Biochemist: The target is the transposase zinc-ribbon domain-containing protein from Macrococcus equipercicus.

Target sequence: MIHDFHHVSDNISFQSVKKGLRCPSCQLISDFNCHQRLFLCLSCRTIISIDQLFVQAAKEYLLIYPDRKMTKSAMYQWCNKKIPPAKIALLLKQHFKNEGRTKGTYYLELNIP

Starting binder: MNKKILEVVRSFKENMHLSLDETVERIYKKYGNVFSKKEIREFAEMLRKEPERIPVLEWILEQ

Predicted structure:
Amino acid sequence: MIHDFHHVSDNISFQSVKKGLRCPSCQLISDFNCHQRLFLCLSCRTIISIDQLFVQAAKEYLLIYPDRKMTKSAMYQWCNKKIPPAKIALLLKQHFKNEGRTKGTYYLELNIP
Amino acid sequence: MNKKILEVVRSFKENMHLSLDETVERIYKKYGNVFSKKEIREFAEMLRKEPERIPVLEWILEQ
């Protein structure tokens, strides 16, 4: 079977890719011990805010899948369910521009100054 | 398909010091039975424009 490279996201299934939170210090997808808003990387023991981890993950999602809408459900799966959906909703609202209404809400990167 | 895309990404990394045309030819030599030259060129152009995609692609495709 011959497959086309129309766009990176066209040939890379969201369901089939590895998901998780990548530590910005050691660059590994890692497990974290979590306390409130702080995450301890179990691979390199760096302490990282949930905001930094989430914003990085969201930007990576949009980089790989620029034509997919970034929703709460997508980010929950993309982070390998390591962040509760309610926290994901808050982080999306805090760090990204929301579009649509409650049932169809999705998020975009903020405009660059 | 993920494995073949990963192999193309890695082949791009090995050849990105060359011109775009030479890079595409080397990738096409190995993967022309799976991807057309046009498809390989478009993907290589995208990787050249946004090379930060490469480490993310390598990680999510290496399953």

Every structure and binding outcome discussed here is a computational prediction, not a measurement.

What happens with M1Y/I5L/E39Y/E42K in the binder?

Structural biologist: The combination is predicted to be harmful. Originally, I5 in helix 1 rests against target N11 and I12, while M1 and E42 only graze the target and E39 has no stable partner. The variant cannot be placed reliably, and no single swap can be blamed.

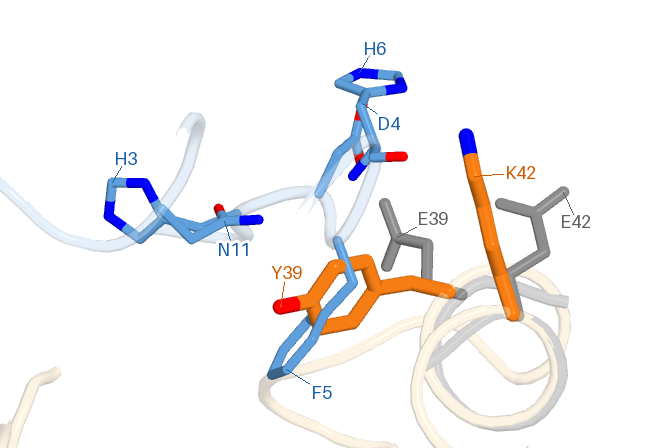
E39Y/E42K overlaid on the earlier pose near target F5 and N11, with old side chains gray, new ones orange and target residues blue. The close-ups each come from a single predicted structure, whose polar contacts are dashed; only those that persist from model to model count as bonds in the text.

Biochemist: What about M46Y, in helix 3?

Structural biologist: It is predicted to be very helpful, and becomes the current lead. Methionine lay against target H7. With the binder repositioned, tyrosine meets target S9 and I12 and hydrogen-bonds to the I64 backbone. Binder F43, E50 and R53 gain contacts, though I5 loses target I12. The ring probably covers nonpolar surface while its hydroxyl anchors it.

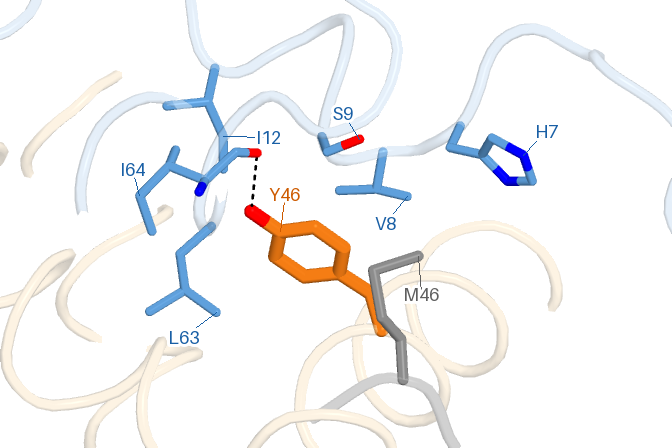
M46Y with target H7, S9, I12 and I64.

Biochemist: And N2T/E39L/Y46F/L61A on that lead?

Structural biologist: This is predicted to be very harmful, with no dependable binding arrangement. Phenylalanine lacks the hydroxyl that bonded to target I64, which may matter. But the variant also alters N2, which bonded to the target's S16 backbone, and two marginal contacts, so the cause remains open.

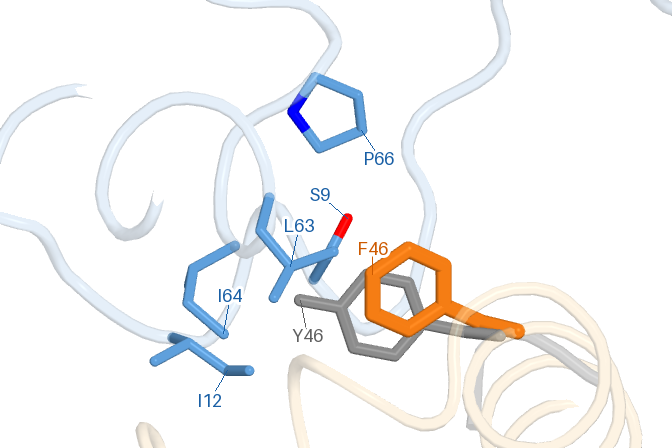
Y46F overlaid on the earlier pose near target S9, I12 and I64.

Biochemist: How does I60R, in helix 4, fare?

Structural biologist: The swap is predicted to be helpful and is carried forward. Isoleucine sat against target V17, I64 and W78. Arginine keeps the W78 contact and the main-chain hydrogen bond with target K18. It also reaches target I29, bonds to the K18 and G20 backbones, and forms a salt bridge with the target's E60. This site seems to suit a long carbon stem with a positive, hydrogen-donating tip.

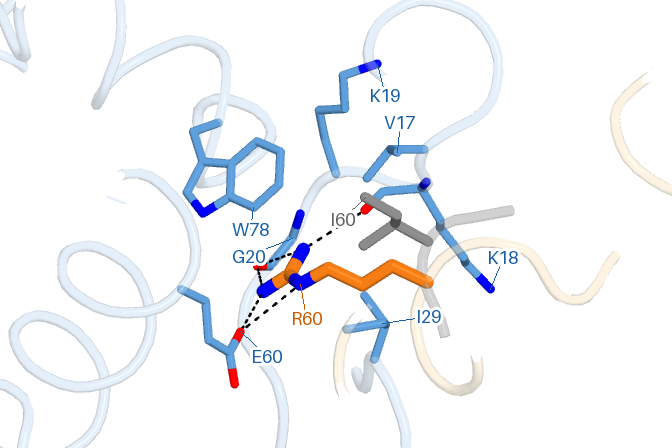
I60R among target K18, G20, I29, E60 and W78.

Biochemist: What does E39Y do alone?

Structural biologist: It is predicted to be harmless, with no real gain, so the lead stays. Glutamate had no consistent partner, whereas tyrosine reaches from helix 3 to target V8 and N11, hydrogen-bonding to the latter. Added contacts need not improve a design.

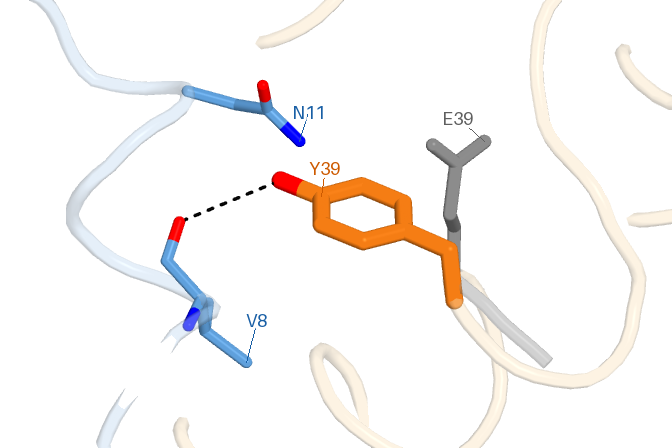
E39Y beside target V8 and N11.

Biochemist: And E52R, in helix 4?

Structural biologist: Predicted to be harmless, it leaves things about level and is not kept. Arginine leans on target L63, which glutamate only brushed, but that closer contact appears to count for little.

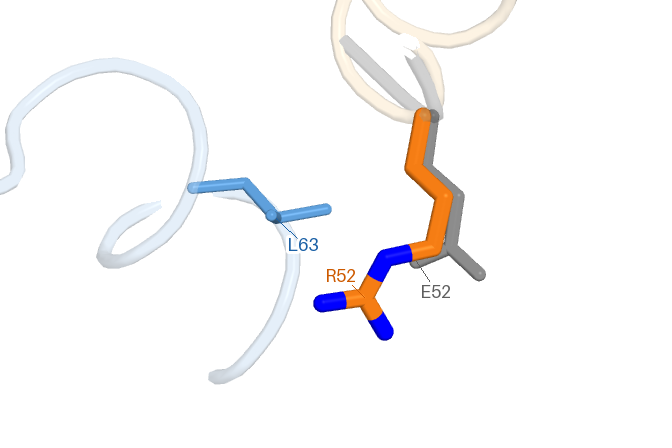
E52R beside target L63.

Biochemist: What comes of K38E/E42K/W59R/R60I?

Structural biologist: Together they are predicted to be severely harmful, and the binder's placement becomes uncertain. The swaps remove the W59 ring from target R22 and Q27 and give up R60's salt bridge. K38 had no regular contact. E42K might have eased repulsion from target D4, but any such benefit fails to rescue the variant.

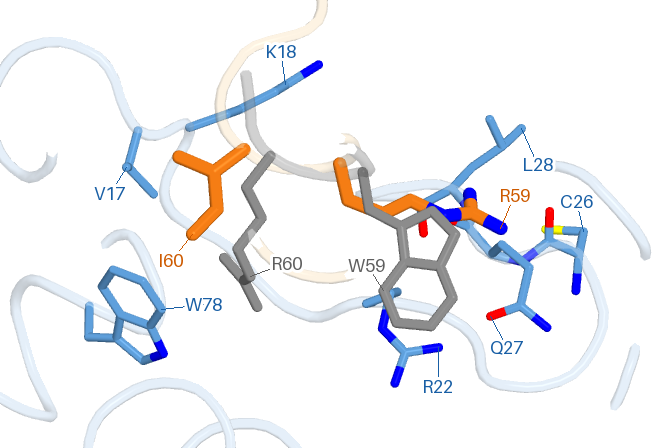
W59R/R60I overlaid on the earlier pose near target K18, R22, Q27 and W78.

Biochemist: How about N2F/E42D/Y46E/E52R?

Structural biologist: That variant is predicted to be very harmful. The binder shifts, and E46 bonds to target H7 and S9 instead of the I64 backbone. F2 still touches target S16 but loses the hydrogen bond, D42 skims target H6 and H7, and R52 meets target L63. Losing the tyrosine anchor is a plausible cause, though it is not isolated.

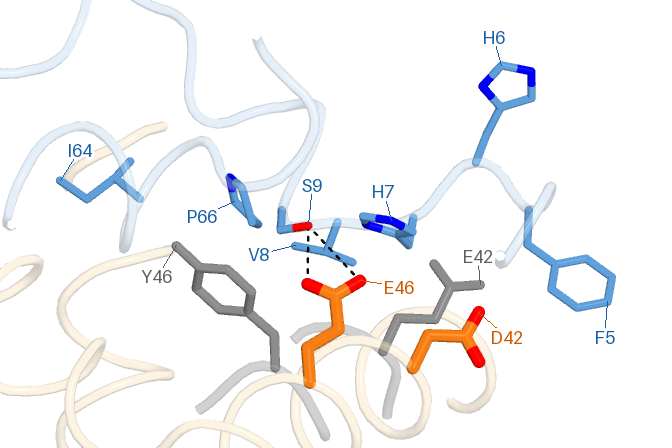
Y46E/E42D with target H6, H7, S9 and I64.

Biochemist: What if the charge is reversed with R60E?

Structural biologist: The reversal is predicted to be highly harmful, leaving no trustworthy pose. Glutamate cannot donate arginine's hydrogen bonds to the target backbone, and it would bring negative charge toward target E60. That would explain the order here: arginine, then neutral isoleucine, then glutamate.

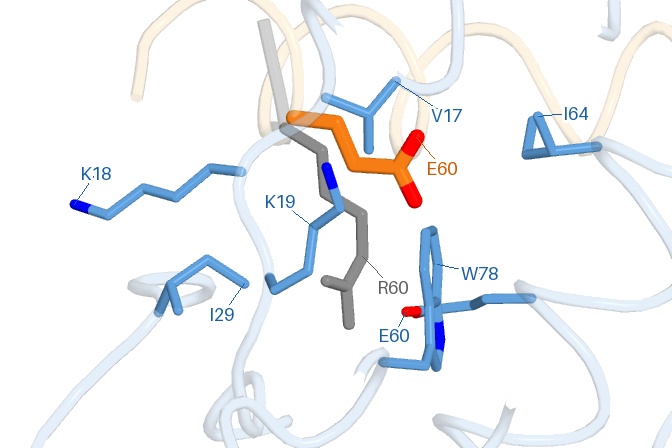
R60E overlaid on the earlier pose near target K18, E60 and W78.

Biochemist: And E52D?

Structural biologist: Essentially nothing changes: it is predicted to be harmless, and the lead stands. Both acids merely graze target L63. Since arginine is also tolerated, this position looks peripheral.

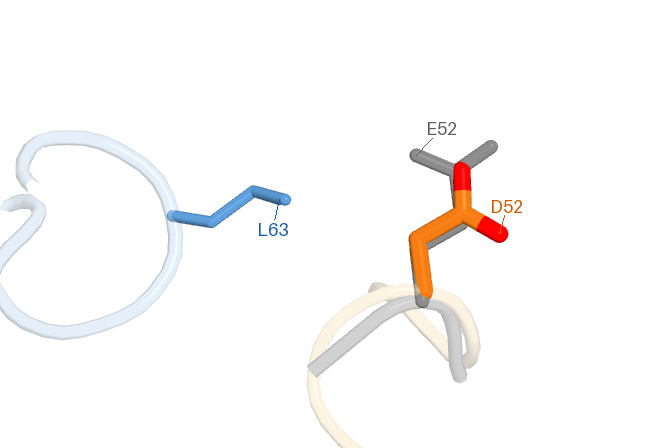
E52D next to target L63.

Biochemist: What about F43Y/E45Q/Y46F/L57K?

Structural biologist: The set is predicted to be very harmful, and no convincing complex emerges. F43 and L57 made nonpolar contacts with target V8 and I64 respectively, and both become more polar, while Y46 loses its bonding hydroxyl. Any of these could contribute. E45 had no lasting contact to lose.

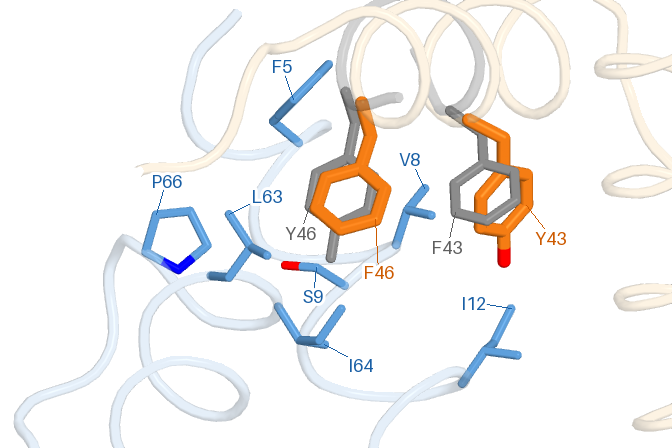
Y46F/F43Y overlaid on the earlier pose near target V8, I12 and I64.

Biochemist: How does E45I/E52D/R53H/W59F turn out?

Structural biologist: It is predicted to be strongly harmful. H53 stays against target L63 but lacks arginine's bond to that backbone and its contact with target I64. F59 keeps target R22 and trades Q27 for I29, while I45 and D52 have no steady partners. As the binder moves, helix 1 gains contacts, but Y46's bond and V56's contact with target I64 disappear. That loosening around I64 may be the common result of several swaps.

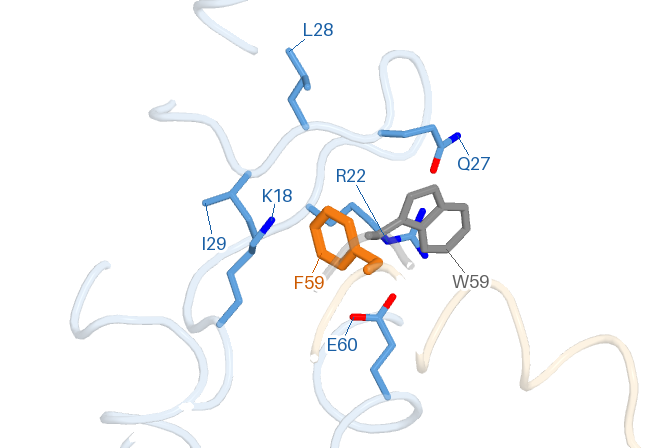
W59F with target R22, Q27 and I29.

Biochemist: And E45N/E52K/V56A/L57Q?

Structural biologist: These swaps are predicted to be very harmful, with no reliable placement. In the current lead, V56 and L57 in helix 4 both cover target I64, and V56 also meets target E60. Shrinking one and making the other polar probably costs more than altering the peripheral E45 and E52, though the effects are not separated.

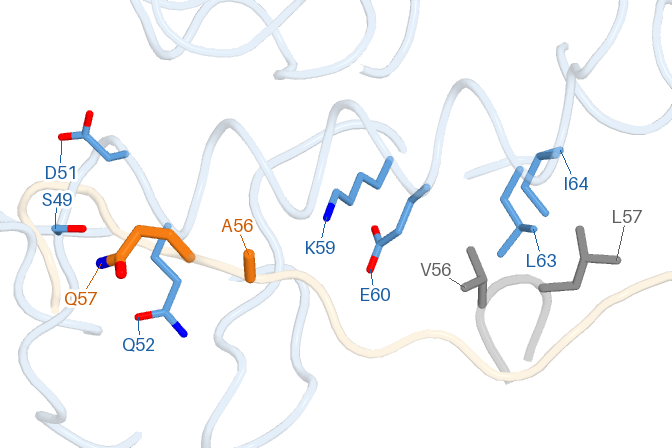
V56A/L57Q overlaid on the earlier pose near target E60, L63 and I64.

Biochemist: What does R53I do by itself?

Structural biologist: Even alone, it is predicted to be very harmful. Isoleucine still touches target L63, but cannot bond to its backbone and no longer reaches I64. The binder shifts and Y46 loses its own backbone bond, despite new contacts from I5, R60 and L61. Arginine's reach and polar tip apparently help hold the binder in register.

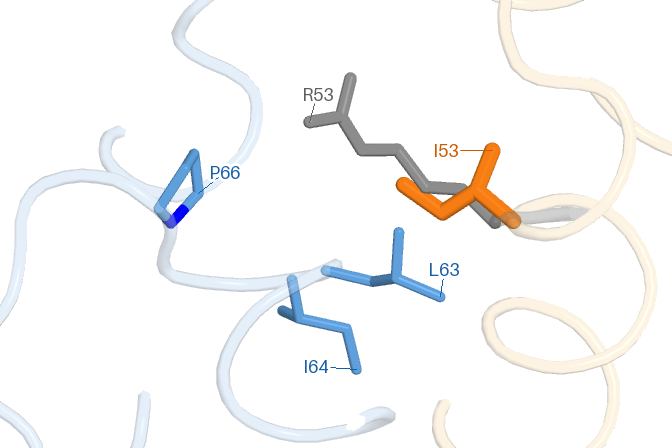
R53I with target L63, I64 and P66.

Biochemist: And E50P, in the loop before helix 4?

Structural biologist: Proline is predicted to be harmful there. It contacts target L63 as glutamate did, but binder R53 loses touch with target I64. The contacts explain little beyond that, although proline's rigid backbone may constrain the turn.

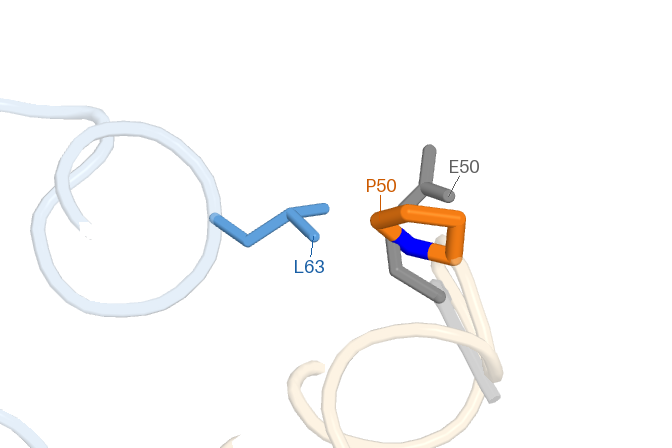
E50P beside target L63.

Biochemist: What happens with N33D/E39Y/E45R/E52R?

Structural biologist: This variant is predicted to be helpful and becomes the current lead. Y39, replacing an unengaged glutamate, nestles among target I2, F5, V8 and N11 and bonds to the V8 backbone. D33 in helix 2 grazes target M1, R52 brushes target L63, and R45 has no stable partner. Binder M1 and N2 also gain target I2 and S13, respectively. Tyrosine makes the conspicuous contacts, but E39Y and E52R were each neutral alone, so the credit belongs to the combination.

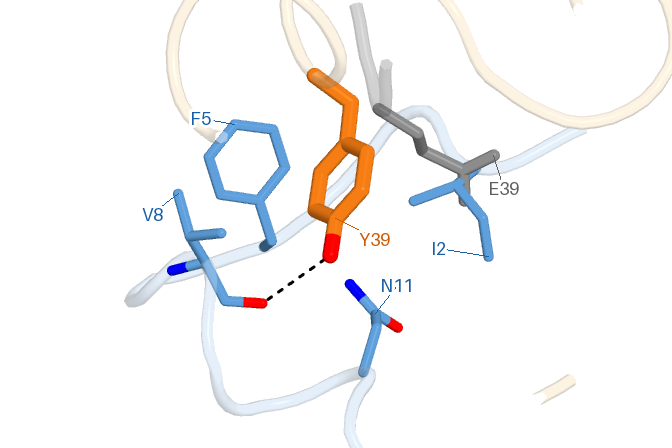
E39Y among target I2, F5, V8 and N11.

Biochemist: How about V56H on that lead?

Structural biologist: Histidine is predicted to be very harmful. Valine fitted against target E60 and I64, whereas histidine meets target R22 and hydrogen-bonds to Q27. The binder shifts, and its M1 and N2 exchange their recent contacts for others. The larger, more polar ring probably does not fit valine's space.

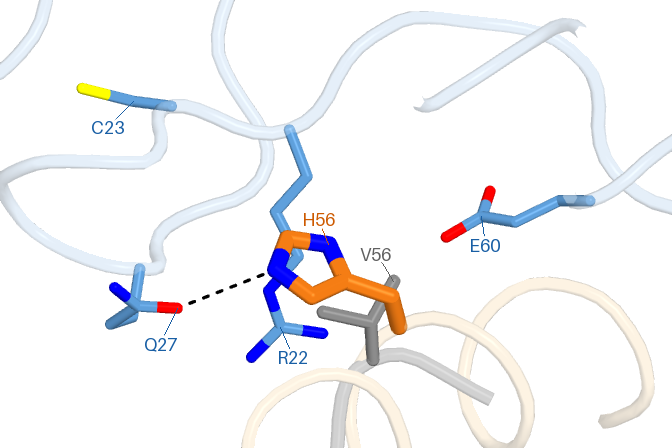
V56H near target R22, Q27 and E60, with the old binder overlaid on the new pose.

Biochemist: Which design is best overall?

Structural biologist: The one carrying N33D/E39Y/E45R/M46Y/E52R/I60R. It is predicted to be far better than the start, with a confidently modelled interface.

Final binder: MNKKILEVVRSFKENMHLSLDETVERIYKKYGDVFSKKYIREFARYLRKEPRRIPVLEWRLEQ

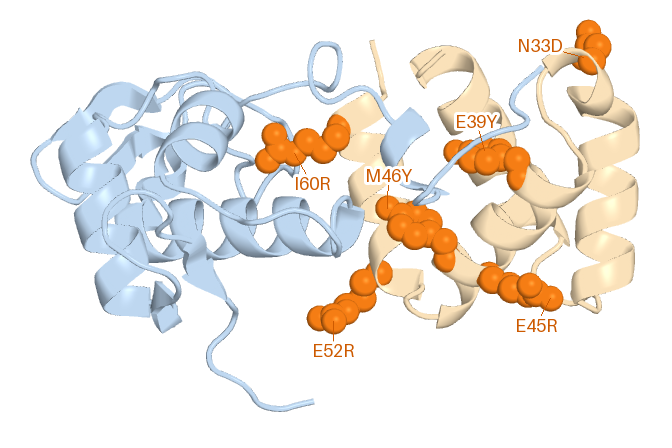
The final complex, with the target pale blue, the binder pale orange and side chains that differ from the start as orange spheres.

Biochemist: So what does this target want from a binder?

Structural biologist: The predictions favor nonpolar cover around target I12, L63 and I64, secured by hydrogen bonds to the target's backbone. Single swaps give the clearest support to four binder residues. Y46 offers a ring and a hydroxyl to target I64, R53 bonds to target L63, and compact V56 fits against target E60 and I64. R60 bonds to target K18 and G20 while pairing with target E60.

Less directly, they favor keeping binder F43 and L57 nonpolar and W59 against target R22 and Q27. Y39 covers the target's N-terminal stretch, although a gain appears only alongside other swaps. Binder position 52 tolerates either charge. The predictions argue against an acid at 60, histidine at 56, proline at 50, and giving up the hydrogen-bonding tips of Y46 or R53.